Reading a helix: mutations in a nanobody against a winged helix protein

One glutamate, partway along a helix and flanked by small polar residues, is the most distinctive feature of this site. It offers a negative charge in a neighborhood that also has greasy patches and little room for error. The target is a winged helix DNA-binding domain-containing protein from Bacteria, and the binder is a nanobody, which reaches its target mainly through three loops, CDR1, CDR2 and CDR3. All structures and binding effects here come from a computer model, not from a laboratory measurement.

Target sequence: MPDLNKIIHQPARLKIMAMLNAMPIDADVDFVYLRDELKMTDGNLGSHLTKLEDANYLKQKKTFVGKKPRTYIRLTSKGRSHFETHVTLLKEILG
Starting nanobody: DVQLVESGGGLVQPGGSLRLSCAASESIIRYYAMAWYRQGPGEQRELVAVINSDGDANYADSVKGRFTISRDNAKNMVYLLMSNLRPEDTAVYYCNRGLNGPWGQGTQVTVSS

Numbering runs sequentially along each chain. The glutamate is the target's Glu84. In the starting model, the binder's Arg97 forms a salt bridge with it, Tyr32 and Leu99 rest against it, and the backbone of Ala33 hydrogen-bonds to it. CDR2 covers the neighboring Ser81, His82 and Thr85, while Ile28 and Tyr31 in CDR1 touch the target's Ile25. Each candidate below changes the running best, which is the starting nanobody at first.

Q: Gly98 sits in CDR3 and has no side chain. What does Gly98Leu do?

A: It brings a large predicted loss, so the running best is unchanged. Gly98 makes only a slight contact with the target's Thr88, and with leucine the model no longer settles on a reliable placement. The likely problem is size: leucine puts bulk where there was none.

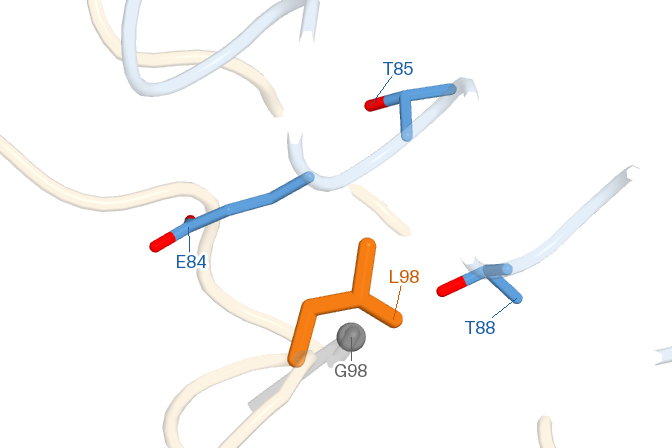
Gly98Leu in close-up, with the old side chain in gray, the new one in orange and the target's Glu84, Thr85 and Thr88 in blue. These views use one predicted model apiece and draw its polar contacts as dashes; some don't hold up in repeat predictions, and the text doesn't count them.

Q: Two neighboring tyrosines in CDR1 change together, Tyr31Leu + Tyr32Arg. How does this candidate fare?

A: It is expected to be a far weaker binder, and neither mutation is kept. Tyr31 rests on the target's Ile25, and Tyr32 touches Ile25, Arg80 and Glu84. The new pair yields no dependable pose. Losing both aromatic rings may be the cause, but the candidate cannot say which loss matters more.

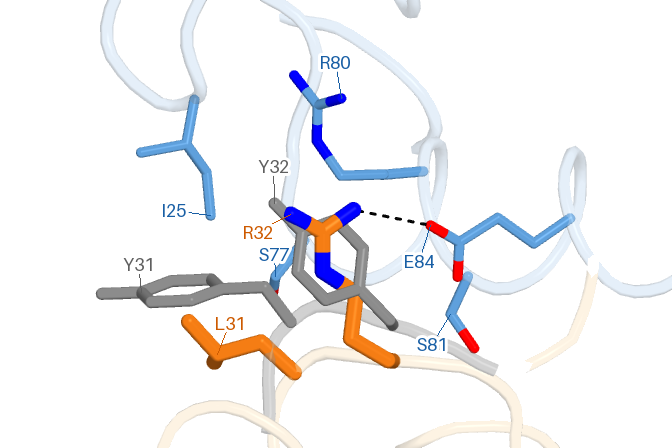
Tyr31Leu and Tyr32Arg, shown with the target's Ile25, Ser77, Arg80, Ser81 and Glu84.

Q: CDR1 changes at two places again, this time with Arg30Asn + Tyr32His. What is the effect?

A: Predicted affinity rises, and both mutations join the running best. Residue 30 has no lasting contact with the target before or after. At position 32, tyrosine's contacts with the target's Ile25 and Arg80 disappear, while histidine stays against Glu84 and adds a hydrogen bond to it. A smaller, polar ring probably suits the glutamate, though the two mutations are not tested apart.

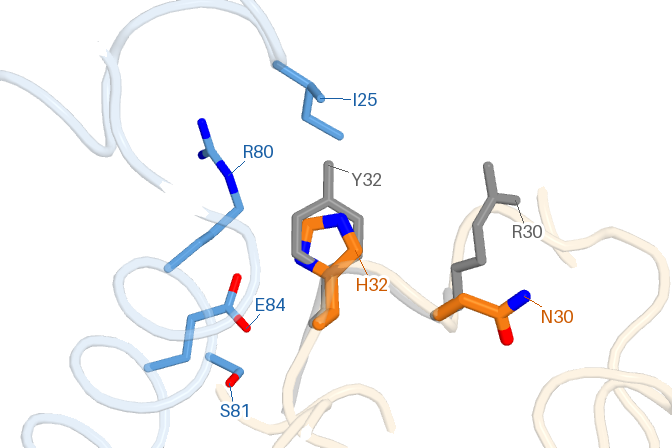
Arg30Asn and Tyr32His, shown with the target's Ile25, Arg80, Ser81 and Glu84.

Q: Asn52 lies in CDR2. What follows from Asn52Tyr, which swaps a compact amide for a large ring?

A: This candidate is predicted to destabilize the complex badly, and Asn52 stays. The asparagine lies against the target's Ser81 and His82 and hydrogen-bonds to His82 and Thr85. With tyrosine, the model finds no placement it can trust. The ring is probably too large for this spot.

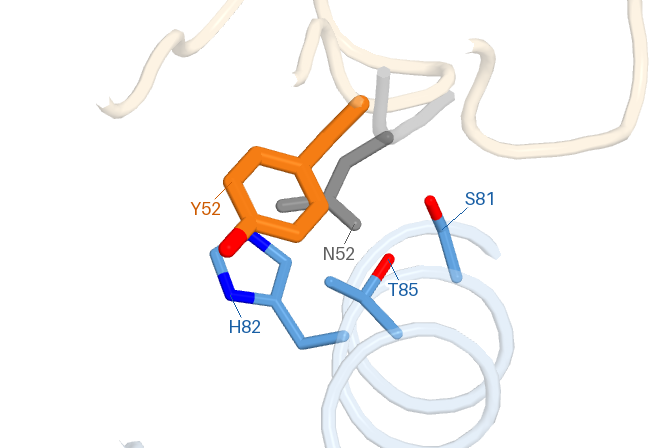
Asn52Tyr, shown with the target's Ser81, His82 and Thr85.

Q: Asn58 is near the end of CDR2. What does Asn58Asp do, given that the two side chains are almost the same size?

A: It is expected to reduce affinity sharply, so the running best stands. The listed contact does not change: both asparagine and aspartate sit against the target's Leu89. Contacts alone therefore do not explain the drop. One plausible reason is the new negative charge beside a greasy leucine.

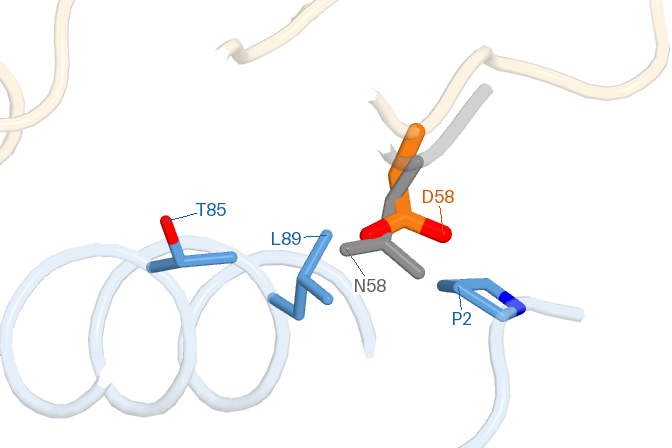
Asn58Asp, shown with the target's Pro2, Thr85 and Leu89.

Q: Val50Asn + Asn58Tyr alters both ends of CDR2. Where does that lead?

A: It leads to a large predicted loss, and neither mutation is carried forward. The binder also takes up a different pose. Val50 had touched the target's Thr85 and Asn58 had touched Leu89; now Asn50 meets Val65 and hydrogen-bonds to Arg70, while Tyr58 lies against Val65, Gly66 and Lys68. New contacts do not make up for leaving the original site, and the pair cannot be untangled.

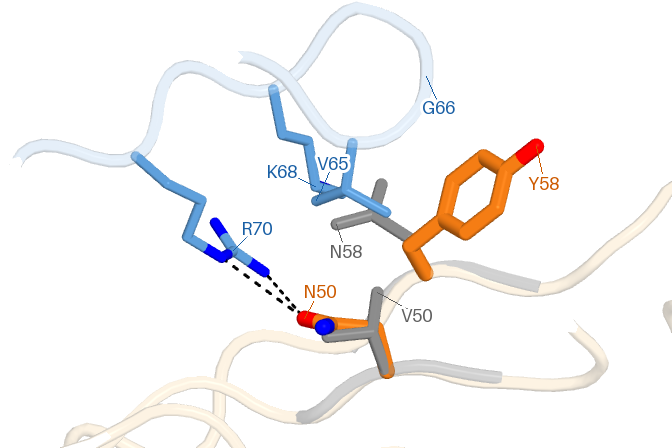
Val50Asn and Asn58Tyr, with the old binder laid onto the new pose and the target's Val65, Gly66, Lys68 and Arg70 drawn.

Q: Asn52Gln keeps the amide group but lengthens the side chain. How does CDR2 respond?

A: Predicted affinity falls steeply, and asparagine is retained. Its contacts with the target's Ser81, His82 and Thr85 cannot be traced in the new candidate, because the model gives no firm pose. Since the chemical group is the same, the extra length is the likeliest culprit.

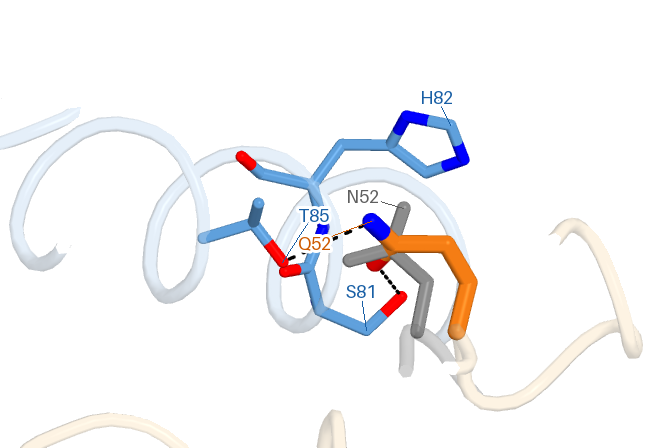
Asn52Gln, shown with the target's Ser81, His82 and Thr85.

Q: Next door in CDR2, Ser53Thr keeps a hydroxyl and adds a methyl group. What changes?

A: The mutation is predicted to stabilize the complex, and Thr53 enters the running best. Serine's side chain hydrogen-bonds to the target's Ser77 and Ser81, and its backbone also bonds to Ser81. Threonine keeps hydrogen bonds to both serines and now rests against Ser81 as well. The added methyl group probably supplies that extra contact.

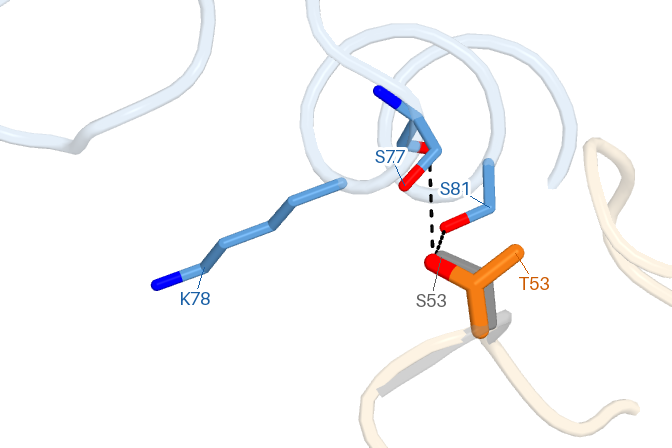
Ser53Thr, shown with the target's Ser77, Lys78 and Ser81.

Q: Ala33Leu + Leu99Arg enlarges a CDR1 residue and puts a charge into CDR3. What is the result?

A: The result is a much weaker predicted binder, and the running best does not move. Ala33 sits on the target's Ser81 and its backbone hydrogen-bonds to Glu84, while Leu99 covers Glu84 and Val87. The altered pair has no pose worth reading. Added bulk at 33 or lost greasy character at 99 could each be to blame.

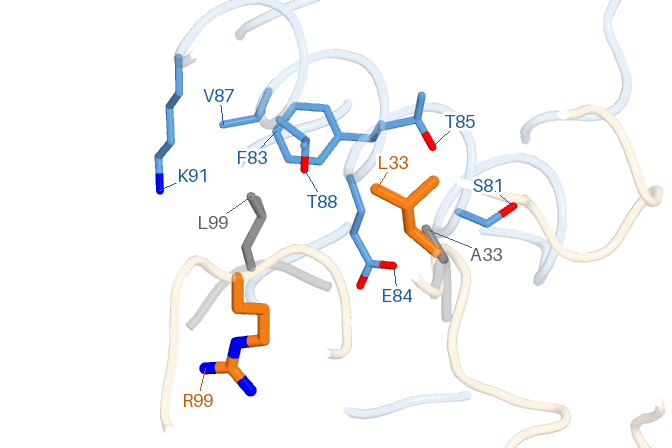
Ala33Leu and Leu99Arg, with the variant laid onto the earlier design's pose and the target's Ser81, Phe83, Glu84, Thr85, Val87, Thr88 and Lys91 drawn.

Q: Thr53Asp + Gly98Gln changes CDR2 and CDR3 at once. Does this candidate hold up?

A: It does not: a large loss is predicted, and Thr53 and Gly98 remain. Asp53 still hydrogen-bonds to the target's Ser77 and Ser81 and reaches the backbone of Lys78. Residue 98 has no steady contact either way. Elsewhere, the binder's Asp56 loses its touch on His82. These modest changes do not account for the size of the drop, and the two mutations remain entangled.

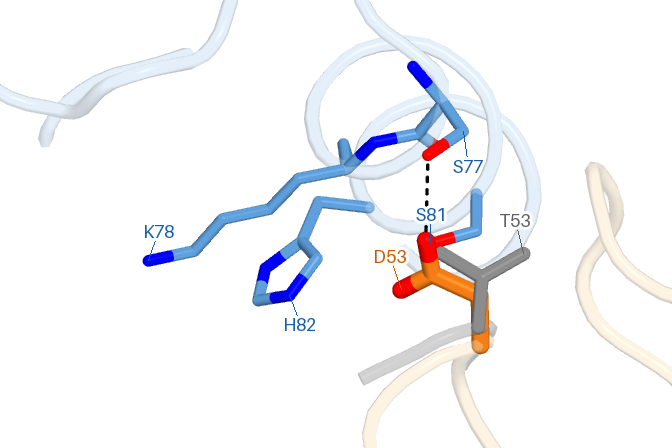
Thr53Asp, shown with the target's Ser77, Lys78, Ser81 and His82.

Q: Tyr31Phe + Asp56Leu removes a hydroxyl from CDR1 and a charge from CDR2. What then?

A: The pair is predicted to weaken binding greatly, so it is set aside. In the running best, Tyr31 rests on the target's Ile25 and Asp56 lies against His82. The model cannot place the new candidate with confidence. Both mutations make the surface less polar, which may hurt, but neither can be singled out.

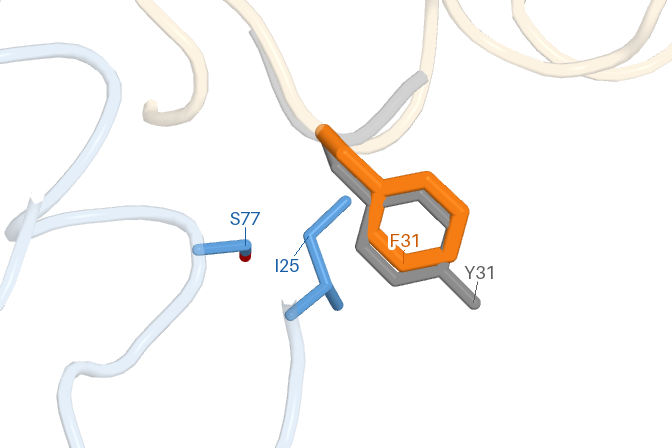
Tyr31Phe, with the variant laid onto the earlier design's pose and the target's Ile25 and Ser77 drawn.

Q: Tyr31Phe returns with a different partner in CDR3, as Tyr31Phe + Gly98Arg. How does it do?

A: Again the model expects far poorer affinity, and the running best keeps Tyr31 and Gly98. Phe31 still touches the target's Ile25, and Arg98 gains no steady contact. The pose shifts, however, and the binder's Leu99 comes away from Glu84. The bulky, charged arginine may cause the shift, although the pairing leaves this unproven.

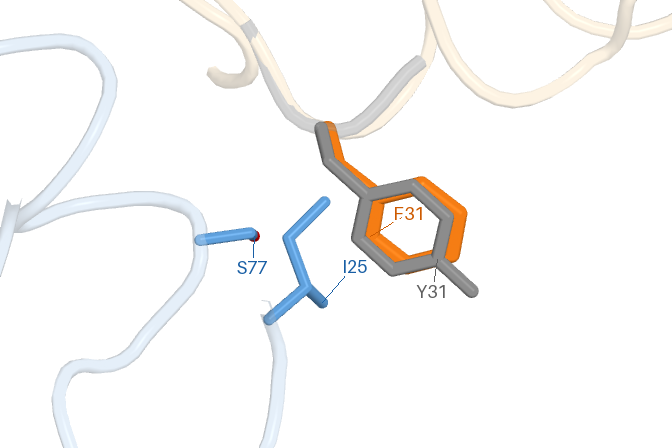
Tyr31Phe, shown with the target's Ile25 and Ser77.

Q: Asn52His puts a ring in CDR2 that is smaller than tyrosine's. What does the model predict?

A: It predicts a severe loss, and asparagine keeps its place. The contacts with the target's Ser81, His82 and Thr85 give way to an uncertain pose. Histidine is still bulkier than asparagine, so size again fits as an explanation.

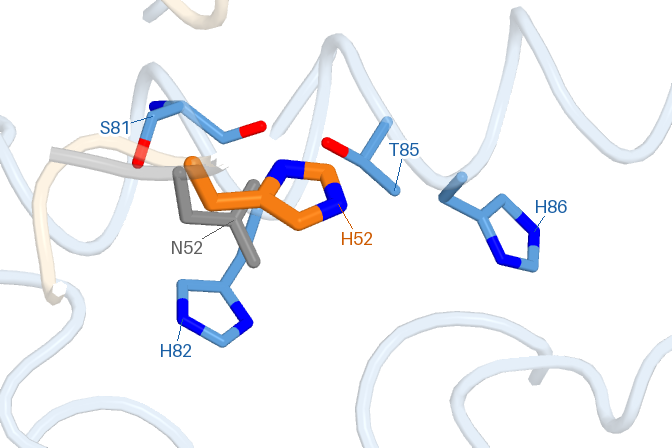
Asn52His, with the variant laid onto the earlier design's pose and the target's Ser81, His82, Thr85 and His86 drawn.

Q: Val50Thr in CDR2 hardly alters the size but swaps a methyl for a hydroxyl. What is the consequence?

A: The complex is predicted to be strongly destabilized, and Val50 is kept. Valine rests on the target's Thr85; with threonine, no trustworthy pose emerges. As the shapes are so close, the added polarity is the probable reason.

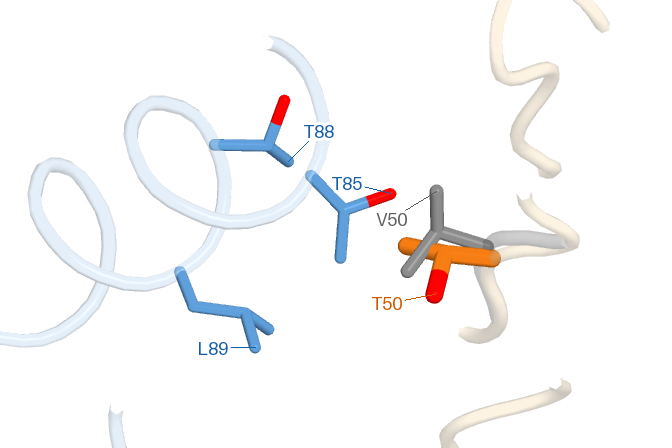
Val50Thr, with the variant laid onto the earlier design's pose and the target's Thr85, Thr88 and Leu89 drawn.

Q: Asn52Thr replaces the CDR2 amide with a compact, branched side chain. Where does this leave the binder?

A: It leaves the binder with a predicted gain, and Thr52 joins the running best. Asparagine's hydrogen bonds to the target's His82 and Thr85 vanish, yet contact with Ser81 and His82 persists. The contacts do not show where the gain comes from. Threonine's small size at least fits a spot where longer or larger side chains do poorly.

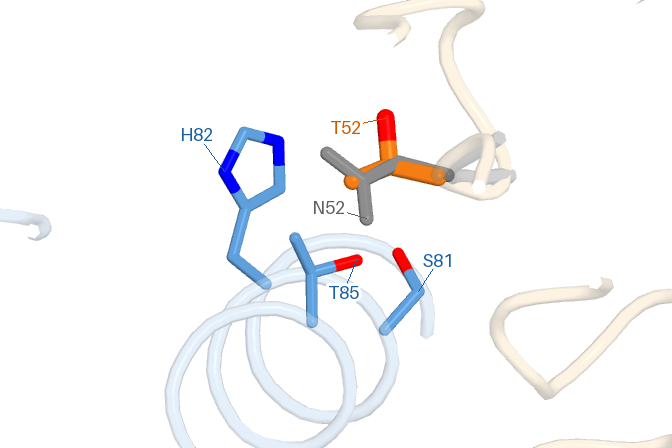
Asn52Thr, shown with the target's Ser81, His82 and Thr85.

Q: His32Lys places a long, positively charged chain in CDR1. Does it suit the site?

A: Not according to the model, which expects a much weaker binder; His32 stays. Histidine hydrogen-bonds to the target's Glu84 and rests against it, whereas lysine leaves the pose unresolved. Opposite charge alone is evidently not enough here, and the loss of the ring may be what counts.

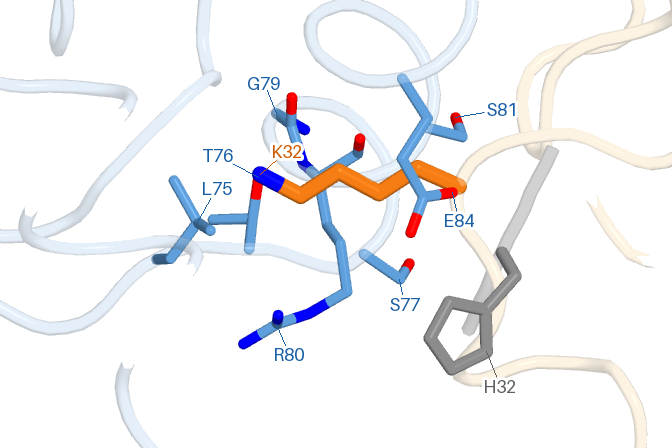
His32Lys, with the variant laid onto the earlier design's pose and the target's Leu75, Thr76, Ser77, Gly79, Arg80, Ser81 and Glu84 drawn.

The overall best is the running best as it now stands, with Arg30Asn, Tyr32His, Asn52Thr and Ser53Thr. It is predicted to bind far more strongly than the starting nanobody.

Final nanobody: DVQLVESGGGLVQPGGSLRLSCAASESIINYHAMAWYRQGPGEQRELVAVITTDGDANYADSVKGRFTISRDNAKNMVYLLMSNLRPEDTAVYYCNRGLNGPWGQGTQVTVSS

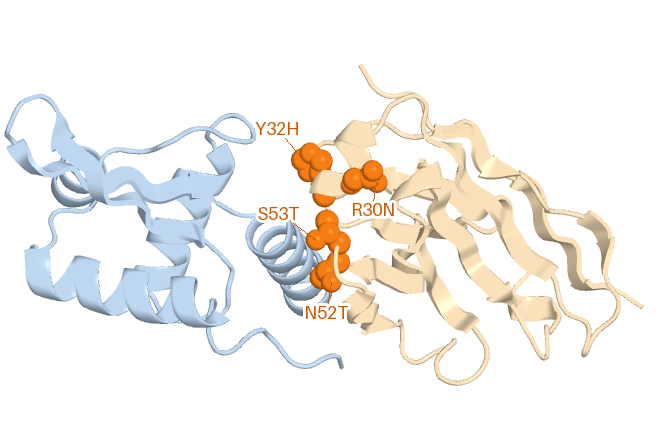
The whole final complex, with the target in pale blue, the binder in pale orange and the side chains that differ from the start as orange spheres.

In this final model, the binder's Asp54 forms a salt bridge with the target's Lys78, while the starting salt bridge from Arg97 to Glu84 is no longer listed. No single mutation can be credited with either change.

What does this target want from a binder? Around Glu84, the predictions favor an aromatic residue at position 32, with histidine ahead of tyrosine, though that gain came alongside Arg30Asn. Lysine fails there alone, and arginine fails in a pair. Over Ser81 and His82, position 52 favors compact threonine; glutamine, histidine and tyrosine all do badly. Position 53 favors a small hydroxyl side chain that can bond to Ser77 and Ser81, with threonine ahead of serine. Aspartate loses there, but only in a pair.

Beside Thr85, position 50 favors greasy valine over polar threonine, and asparagine also loses in a pair. Against Leu89, uncharged Asn58 is preferred to aspartate; tyrosine was tried only in a pair. Position 98 is best left as glycine: leucine fails alone, and glutamine and arginine fail in pairs. Tyr31, Ala33, Asp56 and Leu99 are also worth keeping, but more tentatively, since their replacements were only tested in combination. Above all, the predictions advise against adding bulk at position 52 or trusting charge alone to capture Glu84. Whether any of these nanobodies truly binds remains unknown.